The target was a putative LuxR-family transcriptional regulator from Legionella.

Target sequence: MGNNKPNRKQLAEIQALLSDIWIKQPISIDLHLSQQEKQCLYLSAQGKKFKEIANHLNVSQREISQYRQSILQKLKCKTINSAIIVGIRYGEIKAEDLLAAG

Starting minibinder sequence: SNRLERIFRNLARLAGSGDARDQLDVFYIMFFVAFRVLLKDGLEKNPSAVYRFFRRLLKQADKAKRRIRKLPSEDRRRFERLVRRARRIARILQ

Folding the sequences together gives this model.
Amino acid sequence: MGNNKPNRKQLAEIQALLSDIWIKQPISIDLHLSQQEKQCLYLSAQGKKFKEIANHLNVSQREISQYRQSILQKLKCKTINSAIIVGIRYGEIKAEDLLAAG
Amino acid sequence: SNRLERIFRNLARLAGSGDARDQLDVFYIMFFVAFRVLLKDGLEKNPSAVYRFFRRLLKQADKAKRRIRKLPSEDRRRFERLVRRARRIARILQ
Repeated sequence: MGNNKPNRKQLAEIQALLSDIWIKQPISIDLHLSQQEKQCLYLSAQGKKFKEIANHLNVSQREISQYRQSILQKLKCKTINSAIIVGIRYGEIKAEDLLAAG
Repeated sequence: SNRLERIFRNLARLAGSGDARDQLDVFYIMFFVAFRVLLKDGLEKNPSAVYRFFRRLLKQADKAKRRIRKLPSEDRRRFERLVRRARRIARILQ
């Protein structure tokens, strides 16, 4: 049966083990993204395609391409996936908002 | 419990095409998610799901360790500290 239910002492130990990491992550840092860039990054994290993002933001696909290039430049990332990870690390995106892999 | 598994899969997918820094960042994010679950009493209500989460985190860490070892020493020490803590938590919940 294995006892997976921790007692009070074990809960306190687990919380202590996690608190060191919690203090060092995540740190809310202003990434200096525009409102449109933040929404573009967020929708990309949800797995939306270029066309879907453009429709959602009521802009052209060319504008979405410009937003993504600006995001990568500002965050010093080579890919949108790396930019999404940076956005989560610094509090712009919640990990819970990622689209489940299909 | 299904929610934690979905979050883990999505984070692992993001790190799968990333470099070693991305893999380390995702590893830290996974710890932060586990801490938030504890704050919502998930550990007391569903310790098996938290245990499975840390077991999968340790498996991912084992796959990533060679690439992370090529990072600067500060990053390697952070990674090793996280792995030690994850192992301890998994032993407690085992």

All structures and binding outcomes described here were predicted by computation, and none was measured.

Scoring of Asn10→Ile, in the binder's first helix, placed it below the starting design in predicted binding. Asn10 had both packed against target Leu98 and hydrogen-bonded to its backbone. Isoleucine kept the packing but had no polar group to make the bond, which probably accounted for the decline, and the neighbouring binder Leu11 also lost touch with target Leu98. The starting design remained the reference, the best so far and the parent of the next mutant.

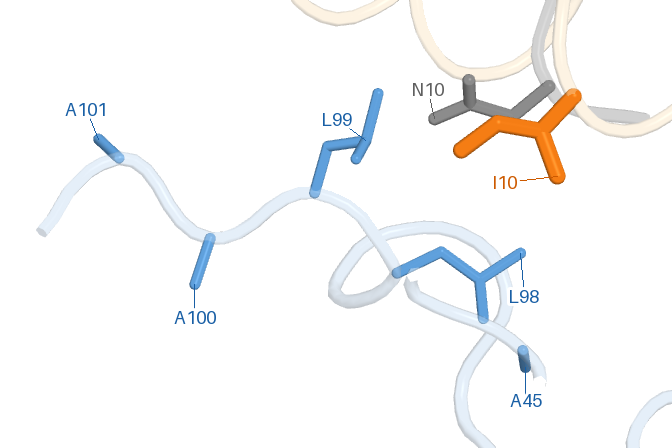
Asn10→Ile near target Leu98 and Leu99, with the old side chain in gray, the new one in orange and target residues in blue. Throughout, dashed lines are the polar contacts of just the one model drawn; a bond that most other predictions lack is treated as absent in the text.

The computed verdict on Leu38→Ile in helix 2, paired with Leu71→Ala in a loop, was reduced binding. Ile38 lay against target Leu18 as the leucine had, and position 71 made no lasting contact in either form. The losses came elsewhere: binder Asn10 and Leu11 stopped packing on target Leu98, and binder Asp22 lost its hydrogen bond to target Ser82. Neither substitution could be singled out, and both were dropped.

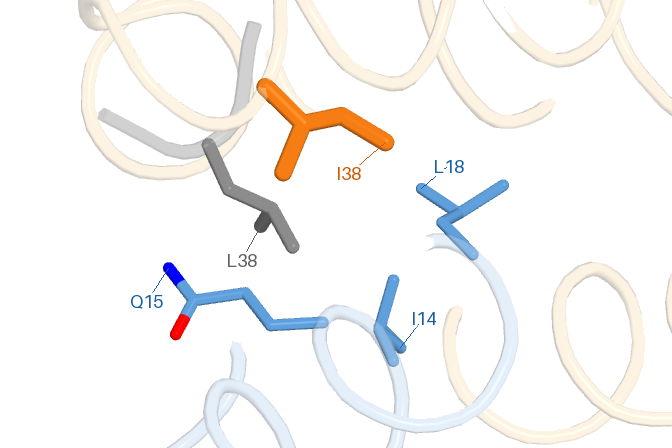
Leu38→Ile beside target Ile14, Gln15 and Leu18.

With Ser48→Thr in helix 3, the binder's predicted affinity held steady. The serine had no persistent partner, whereas threonine hydrogen-bonded to target Asn3. Binder Phe32 also picked up target Ile23, while binder Tyr28 and Pro47 let go of target Ile21 and Lys5, respectively. A bond to the target's probably mobile N-terminus may have been worth little, and the reference stood.

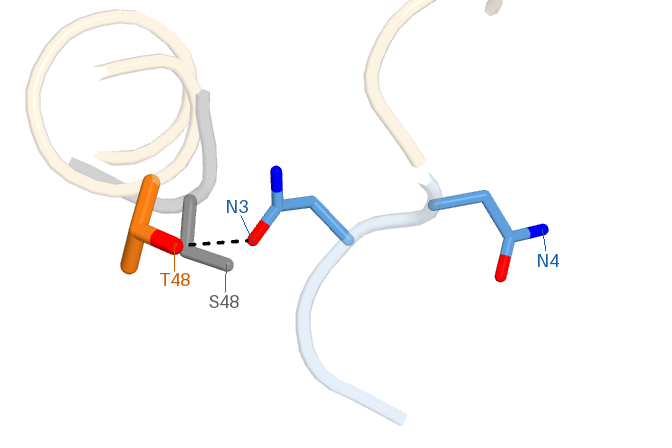
Ser48→Thr next to target Asn3 and Asn4.

The mutant carrying Tyr28→Met and Ala34→Leu, both in helix 2, was predicted to bind more strongly than the reference. The contacts did little to explain this. Tyr28 had rested on target Ile21, yet Met28 had no regular partner, nor did position 34 before or after. The only gain was binder Asp25 packing against target Ile85. Methionine and leucine both suit helices and may have helped this one settle, but their contributions could not be separated. The double mutant became the reference.

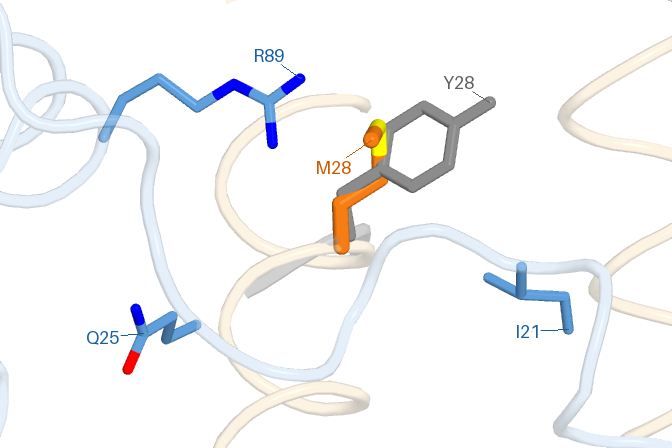
Tyr28→Met with target Ile21, Gln25 and Arg89.

According to the model, Leu14→Lys in helix 1 probably impaired recognition of the target severely. Leu14 had nestled among target Asn81, Ile84, Ile85 and Leu98, and with lysine there the binder could no longer be placed reliably. The likely reason was the cost of burying a charge in a largely hydrophobic pocket. Leucine was retained.

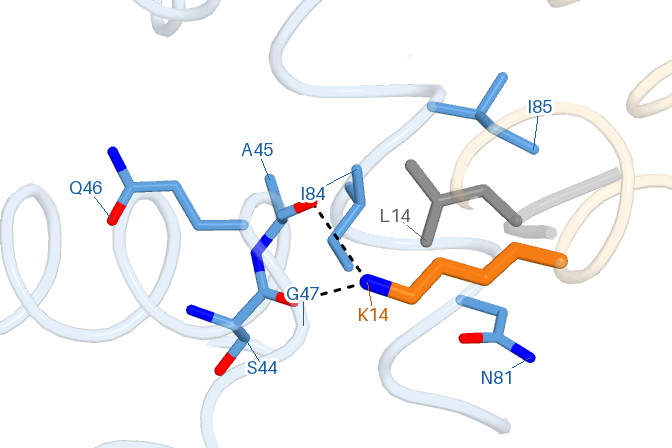
Leu14→Lys with target residues including Asn81, Ile84 and Ile85.

Scoring of Leu14→Arg together with Asp22→Ser, in helix 2, put the mutant far below the reference in predicted binding. Again no convincing complex emerged. Arginine brought a bulky, charged group to the same pocket, while the other substitution shortened a side chain that had hydrogen-bonded to target Ser82 and packed against it and Ile85. The lysine result suggested that position 14 could have been enough, leaving the effect of Ser22 unknown. Neither was kept.

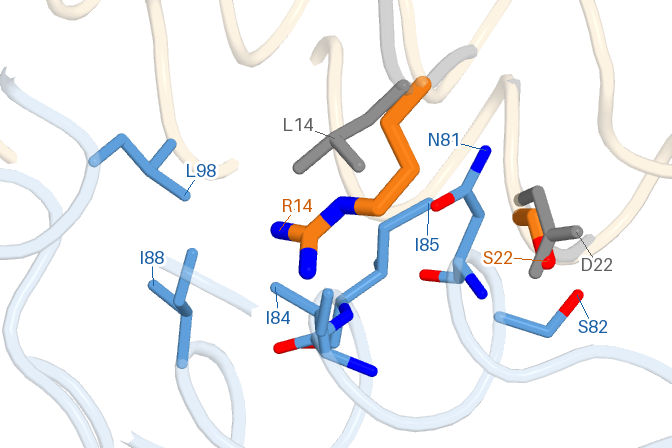
Leu14→Arg and Asp22→Ser, laid onto the earlier design's pose, near target Asn81, Ser82, Ile85 and Leu98.

For Arg85→Tyr in helix 4, the computed verdict was unchanged binding. The arginine had lain along target Leu17 and Ile21 and formed a salt bridge with target Asp20. Tyrosine covered the same hydrophobic pair and both packed against and hydrogen-bonded to Asp20, although binder Ile89 lost target Leu17. A nonpolar body with a hydrogen-bonding tip apparently sufficed, with or without a charge. The reference kept its arginine.

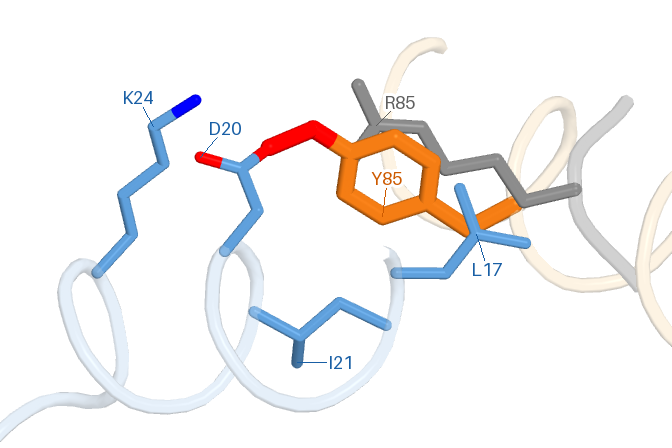
Arg85→Tyr against target Leu17, Asp20 and Ile21.

When helix 2 was modified by Asp25→Asn, predicted affinity rose. The aspartate had formed a salt bridge with target Arg89 in the starting design, but in the reference it only packed against target Ile85. Asparagine packed against both. Farther away, binder Arg6 and Arg21 gained hydrogen bonds to the backbone of target Leu99 and Lys76, respectively, and binder Ile29 reached target Ile85, while binder Leu14 lost target Ile84. A neutral amide may have been easier to seat beside an isoleucine than an unpaired carboxylate. This mutant became the reference.

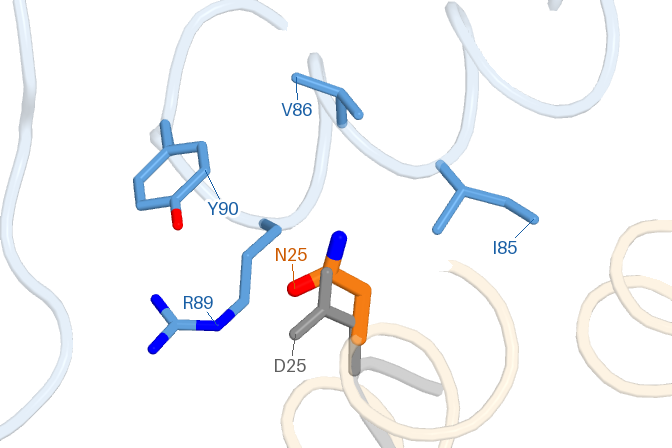
Asp25→Asn near target Ile85, Val86 and Arg89.

The mutant combining Leu14→Lys with Leu82→Met, in helix 4, was predicted to be a far weaker binder than the reference. Leu14 had been in contact with target Asn81, Ile85 and Leu98, and Leu82 with target Ile21, but the mutant had no dependable binding mode to compare. Since Lys14 alone had done the same earlier, it was the probable cause, and little could be learned about Met82. Both were discarded.

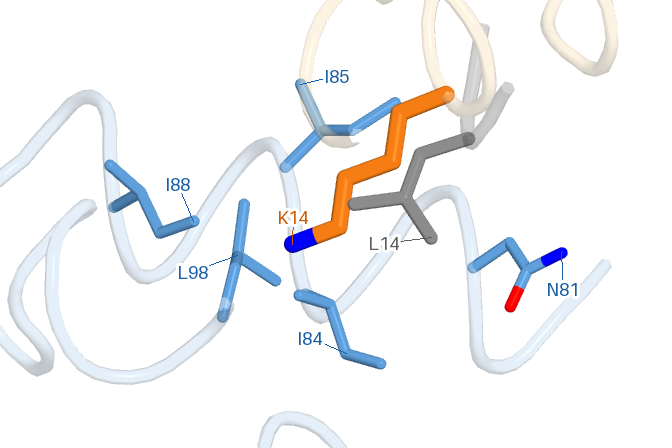
Leu14→Lys, laid onto the earlier design's pose, among target Asn81, Ile84, Ile85 and Leu98.

In the model, Leu38→Tyr probably left recognition of the target intact. The leucine had packed against target Leu18, whereas the larger ring found no stable contact, and binder Ile29 slipped off target Ile85. That this cost so little suggested that position 38 was not a major anchor. The reference was unchanged.

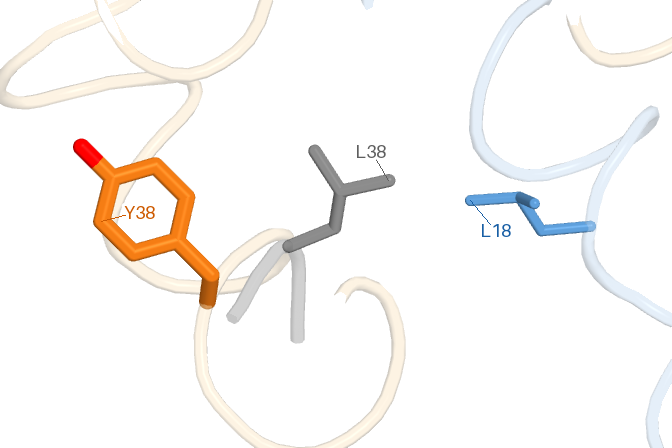
Leu38→Tyr beside target Leu18.

Scoring of Leu38→Met placed it level with the reference in predicted binding. Methionine, flexible and similarly hydrophobic, preserved the contact with target Leu18. Binder Phe31 and Leu82 came away from target Ile21, and binder Ile29 from target Ile85, with no evident penalty. Leucine stayed in place.

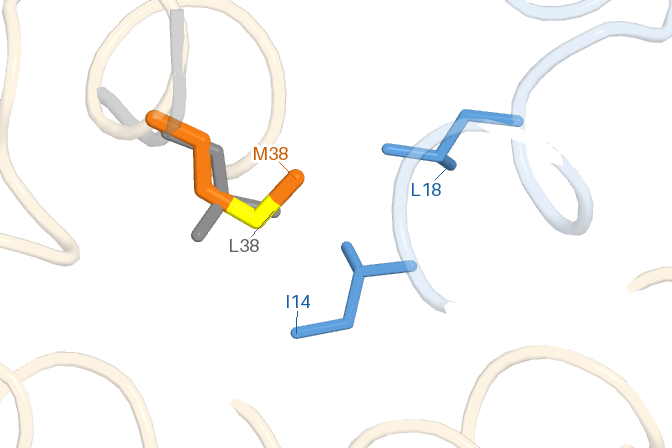
Leu38→Met with target Ile14 and Leu18.

The computed verdict on Leu93→Tyr, at the end of helix 4, was essentially unchanged binding. Tyrosine sat against target Pro6 and Ile14 just as leucine had. Around it, binder Tyr51 reached target Gly2, binder Ile92 exchanged target Glu13 for Pro6, and binder Pro47 lost target Pro6. This edge of the interface seemed to have room for a ring without rewarding it, and the substitution was not adopted.

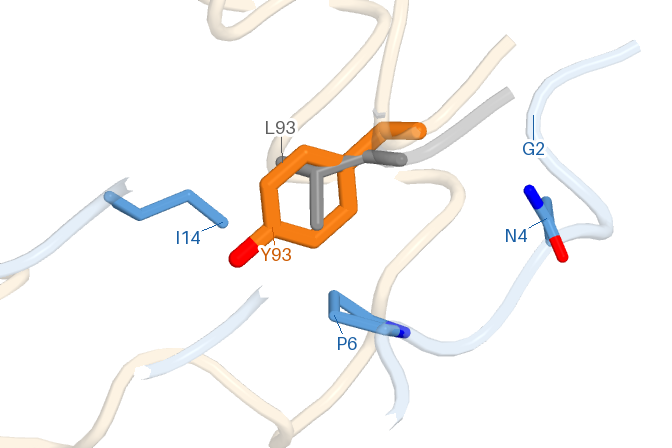
Leu93→Tyr near target Gly2, Asn4, Pro6 and Ile14.

With Phe32→Ser in helix 2 and Tyr51→Arg in helix 3, predicted affinity stayed about where it was. Neither aromatic residue had a consistent target contact in the reference, which may explain the tolerance. Ser32 made none either, and Arg51 only grazed target Asn3 and Asn4. Binder Leu14 regained target Ile84, while binder Pro47 and Leu93 lost target Pro6 and binder Arg85 lost target Ile21. The pair was not carried forward.

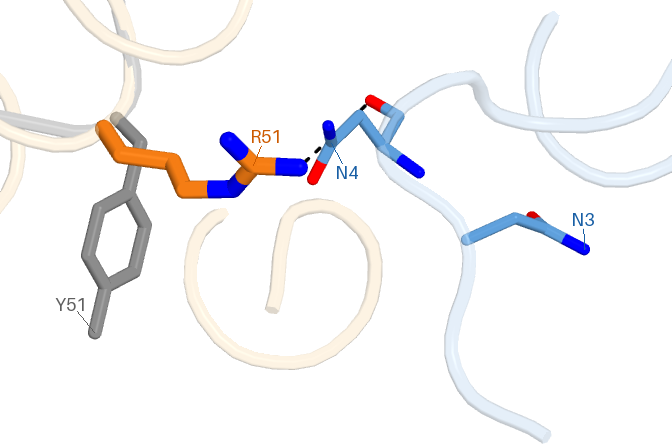
Tyr51→Arg next to target Asn3 and Asn4.

The Gln23→Thr mutant, altered in helix 2, was no different from the reference in predicted binding. Neither side chain engaged the target. Binder Leu14 and Leu43 gained packing on target Ile84 and Pro6, respectively, while binder Arg6 lost its bond to target Leu99 and binder Asn25 and Ile29 left target Ile85. Such contacts could evidently come and go without much consequence, and the reference stood.

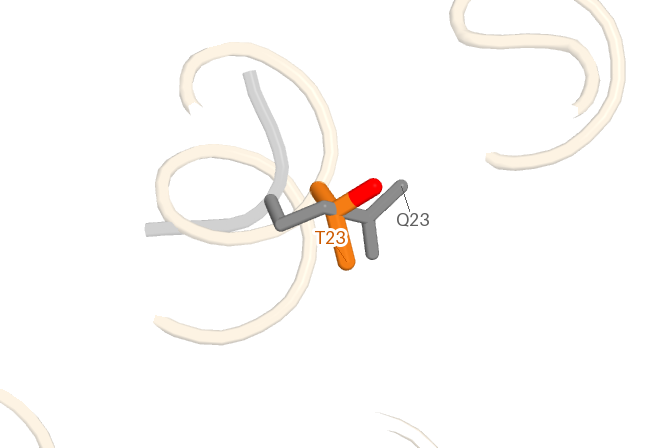
Gln23→Thr, with no target residue close enough to be drawn.

According to the model, Leu38→Thr with Ile89→Leu, in helix 4, probably impaired recognition. Thr38 still met target Leu18, and Leu89 kept the isoleucine's partners, target Ile14, Leu17 and Leu18. However, binder Phe31 lost target Leu18, binder Ile29 lost target Ile85, and binder Pro47 lost target Asn4. Like the earlier isoleucine at 38, threonine is β-branched and may have suited the helix poorly, but neither was tested alone, and an altered fit at 89 was equally plausible. Both substitutions were dropped.

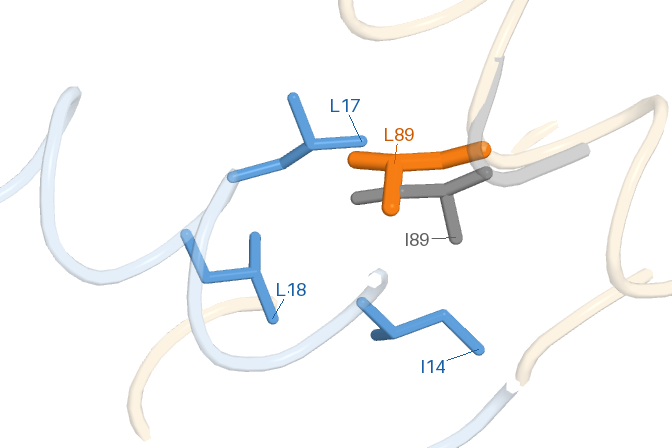
Ile89→Leu against target Ile14, Leu17 and Leu18.

Scoring of Leu43→His, in the loop after helix 2, with Pro47→Gln in helix 3 placed the mutant far below the reference in predicted binding. Leu43 had covered target Leu11 and Ile14, and histidine held neither. Pro47 had packed along target Asn4, Lys5 and Pro6; glutamine stayed against the latter two and hydrogen-bonded to the backbone of Asn4 and Lys5. Binder Asn25 also gained a hydrogen bond to target Arg89, while binder Arg6 lost its bond to target Leu99. The new bonds apparently could not make up for lost hydrophobic cover, lost proline rigidity, or both, and the reference was retained.

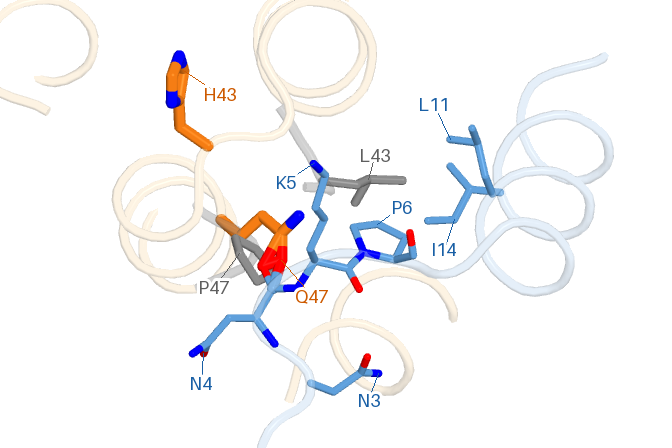
Pro47→Gln and Leu43→His with target Asn4, Lys5, Pro6, Leu11 and Ile14.

For Leu14→Ala with Leu38→Asn, the computed verdict was greatly reduced binding. No trustworthy arrangement of the complex was found. Alanine was presumably too short to fill the pocket at target Asn81, Ile85 and Leu98, and asparagine put a polar group where leucine had met target Leu18. The pattern at position 14 hinted that lost bulk mattered as well as added charge, though Asn38 may have contributed. Neither was kept.

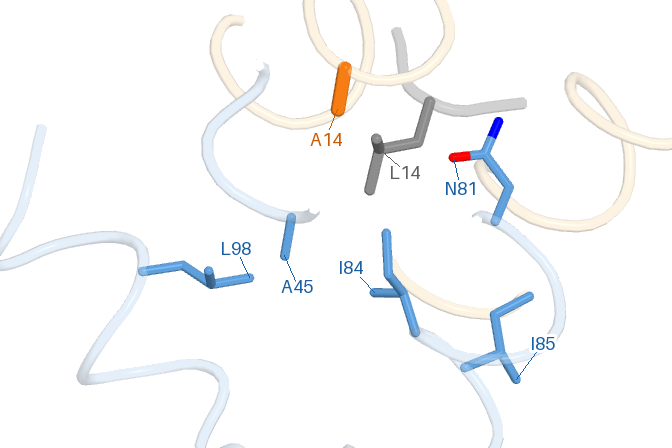
Leu14→Ala facing target Asn81, Ile84, Ile85 and Leu98.

When the binder was modified by Ala15→Met in helix 1 and Gln94→Thr at its C-terminus, predicted affinity fell sharply. Ala15 had just brushed target Ile85, and methionine made no sustained contact. The backbone hydrogen bond from position 94 moved from target Asn3 to Gly2. Binder Arg3 and Arg6 both lost their hold on target Leu99, and binder Pro47 lost target Pro6. A larger residue beside Leu14 might have shifted helix 1, but the contacts did not clearly explain so large a fall or say which substitution caused it. The reference stood.

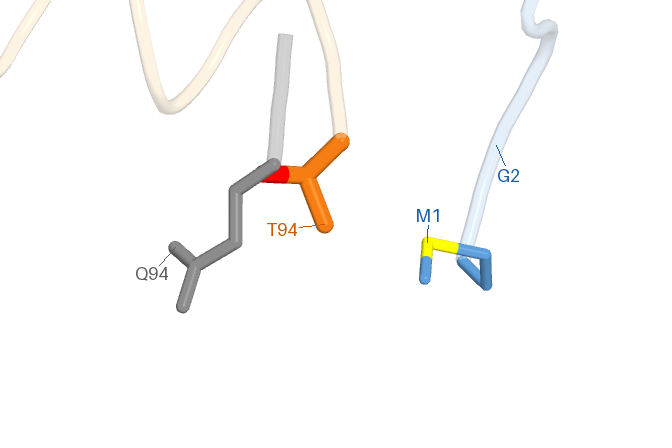
Gln94→Thr near target Met1 and Gly2.

The Phe35→Arg mutant, altered in helix 2, was predicted to be a stronger binder than the reference. Phenylalanine had packed against target Leu18 and Trp22. Arginine gave up the tryptophan but still packed on Leu18 and added a hydrogen bond to its backbone. Binder Arg81 now lay against target Trp22, binder Phe32 against target Ile23 and binder Leu14 against target Ile84, while binder Phe31 lost target Leu18 and Ile21 and binder Leu82 lost target Ile21. Arginine probably suited the site because its aliphatic stem preserved packing while its tip reached a backbone carbonyl. The substitution was kept.

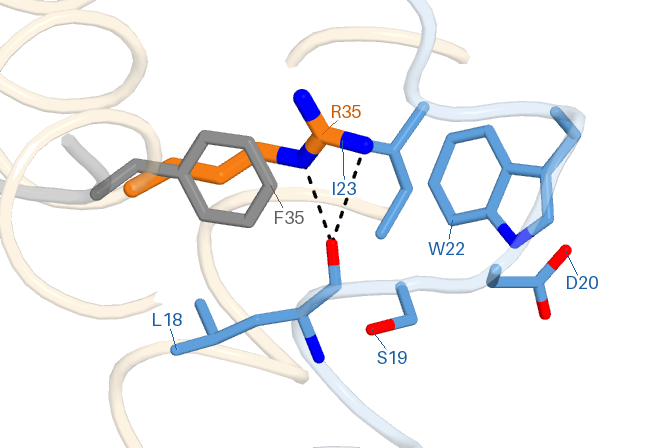
Phe35→Arg with target Leu18, Ser19, Asp20, Trp22 and Ile23.

That mutant was the best design of the run. It carried Asp25→Asn, Tyr28→Met, Ala34→Leu and Phe35→Arg, all in helix 2, had a confidently modelled interface, and was predicted to bind far better than the starting design.

Final sequence: SNRLERIFRNLARLAGSGDARDQLNVFMIMFFVLRRVLLKDGLEKNPSAVYRFFRRLLKQADKAKRRIRKLPSEDRRRFERLVRRARRIARILQ

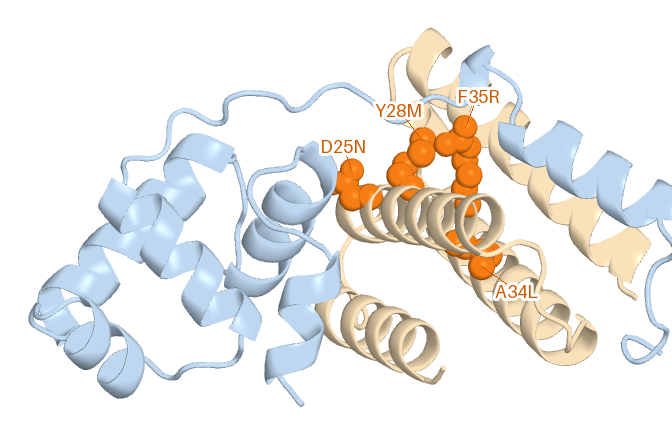
The final complex, with the target in pale blue, the binder in pale orange and the side chains that differ from the start as orange spheres.

Taken together, the predictions favored a binder that covered two hydrophobic areas of this target. The first, around target Ile84, Ile85 and Leu98, called for leucine at binder position 14, supported by Leu11, Val26 and Ile29. The second, along target Ile14, Leu17 and Leu18, was covered by binder Leu43, Ile89, Ile92 and Leu93, with Leu38 at a more forgiving spot that accepted methionine or tyrosine. Around these areas the predictions favored side chains that combined packing with suitable polarity: on the binder, Asn10 bonding to the backbone of target Leu98, Arg35 bonding to that of target Leu18, neutral Asn25 between target Ile85 and Arg89, and arginine or tyrosine at 85 reaching target Asp20. Met28 and Leu34 were favored as a pair.

The predictions argued most clearly against a positive charge at binder position 14 and against giving up the hydrogen bond at 10. Less certainly, because the substitutions came in pairs, they discouraged a small residue at 14, β-branched or small polar residues at 38, polar replacements for Leu43 and Pro47, and Met15 with Thr94. Extra hydrogen bonds to the target's N-terminal tail brought no predicted gain in any mutant that made them.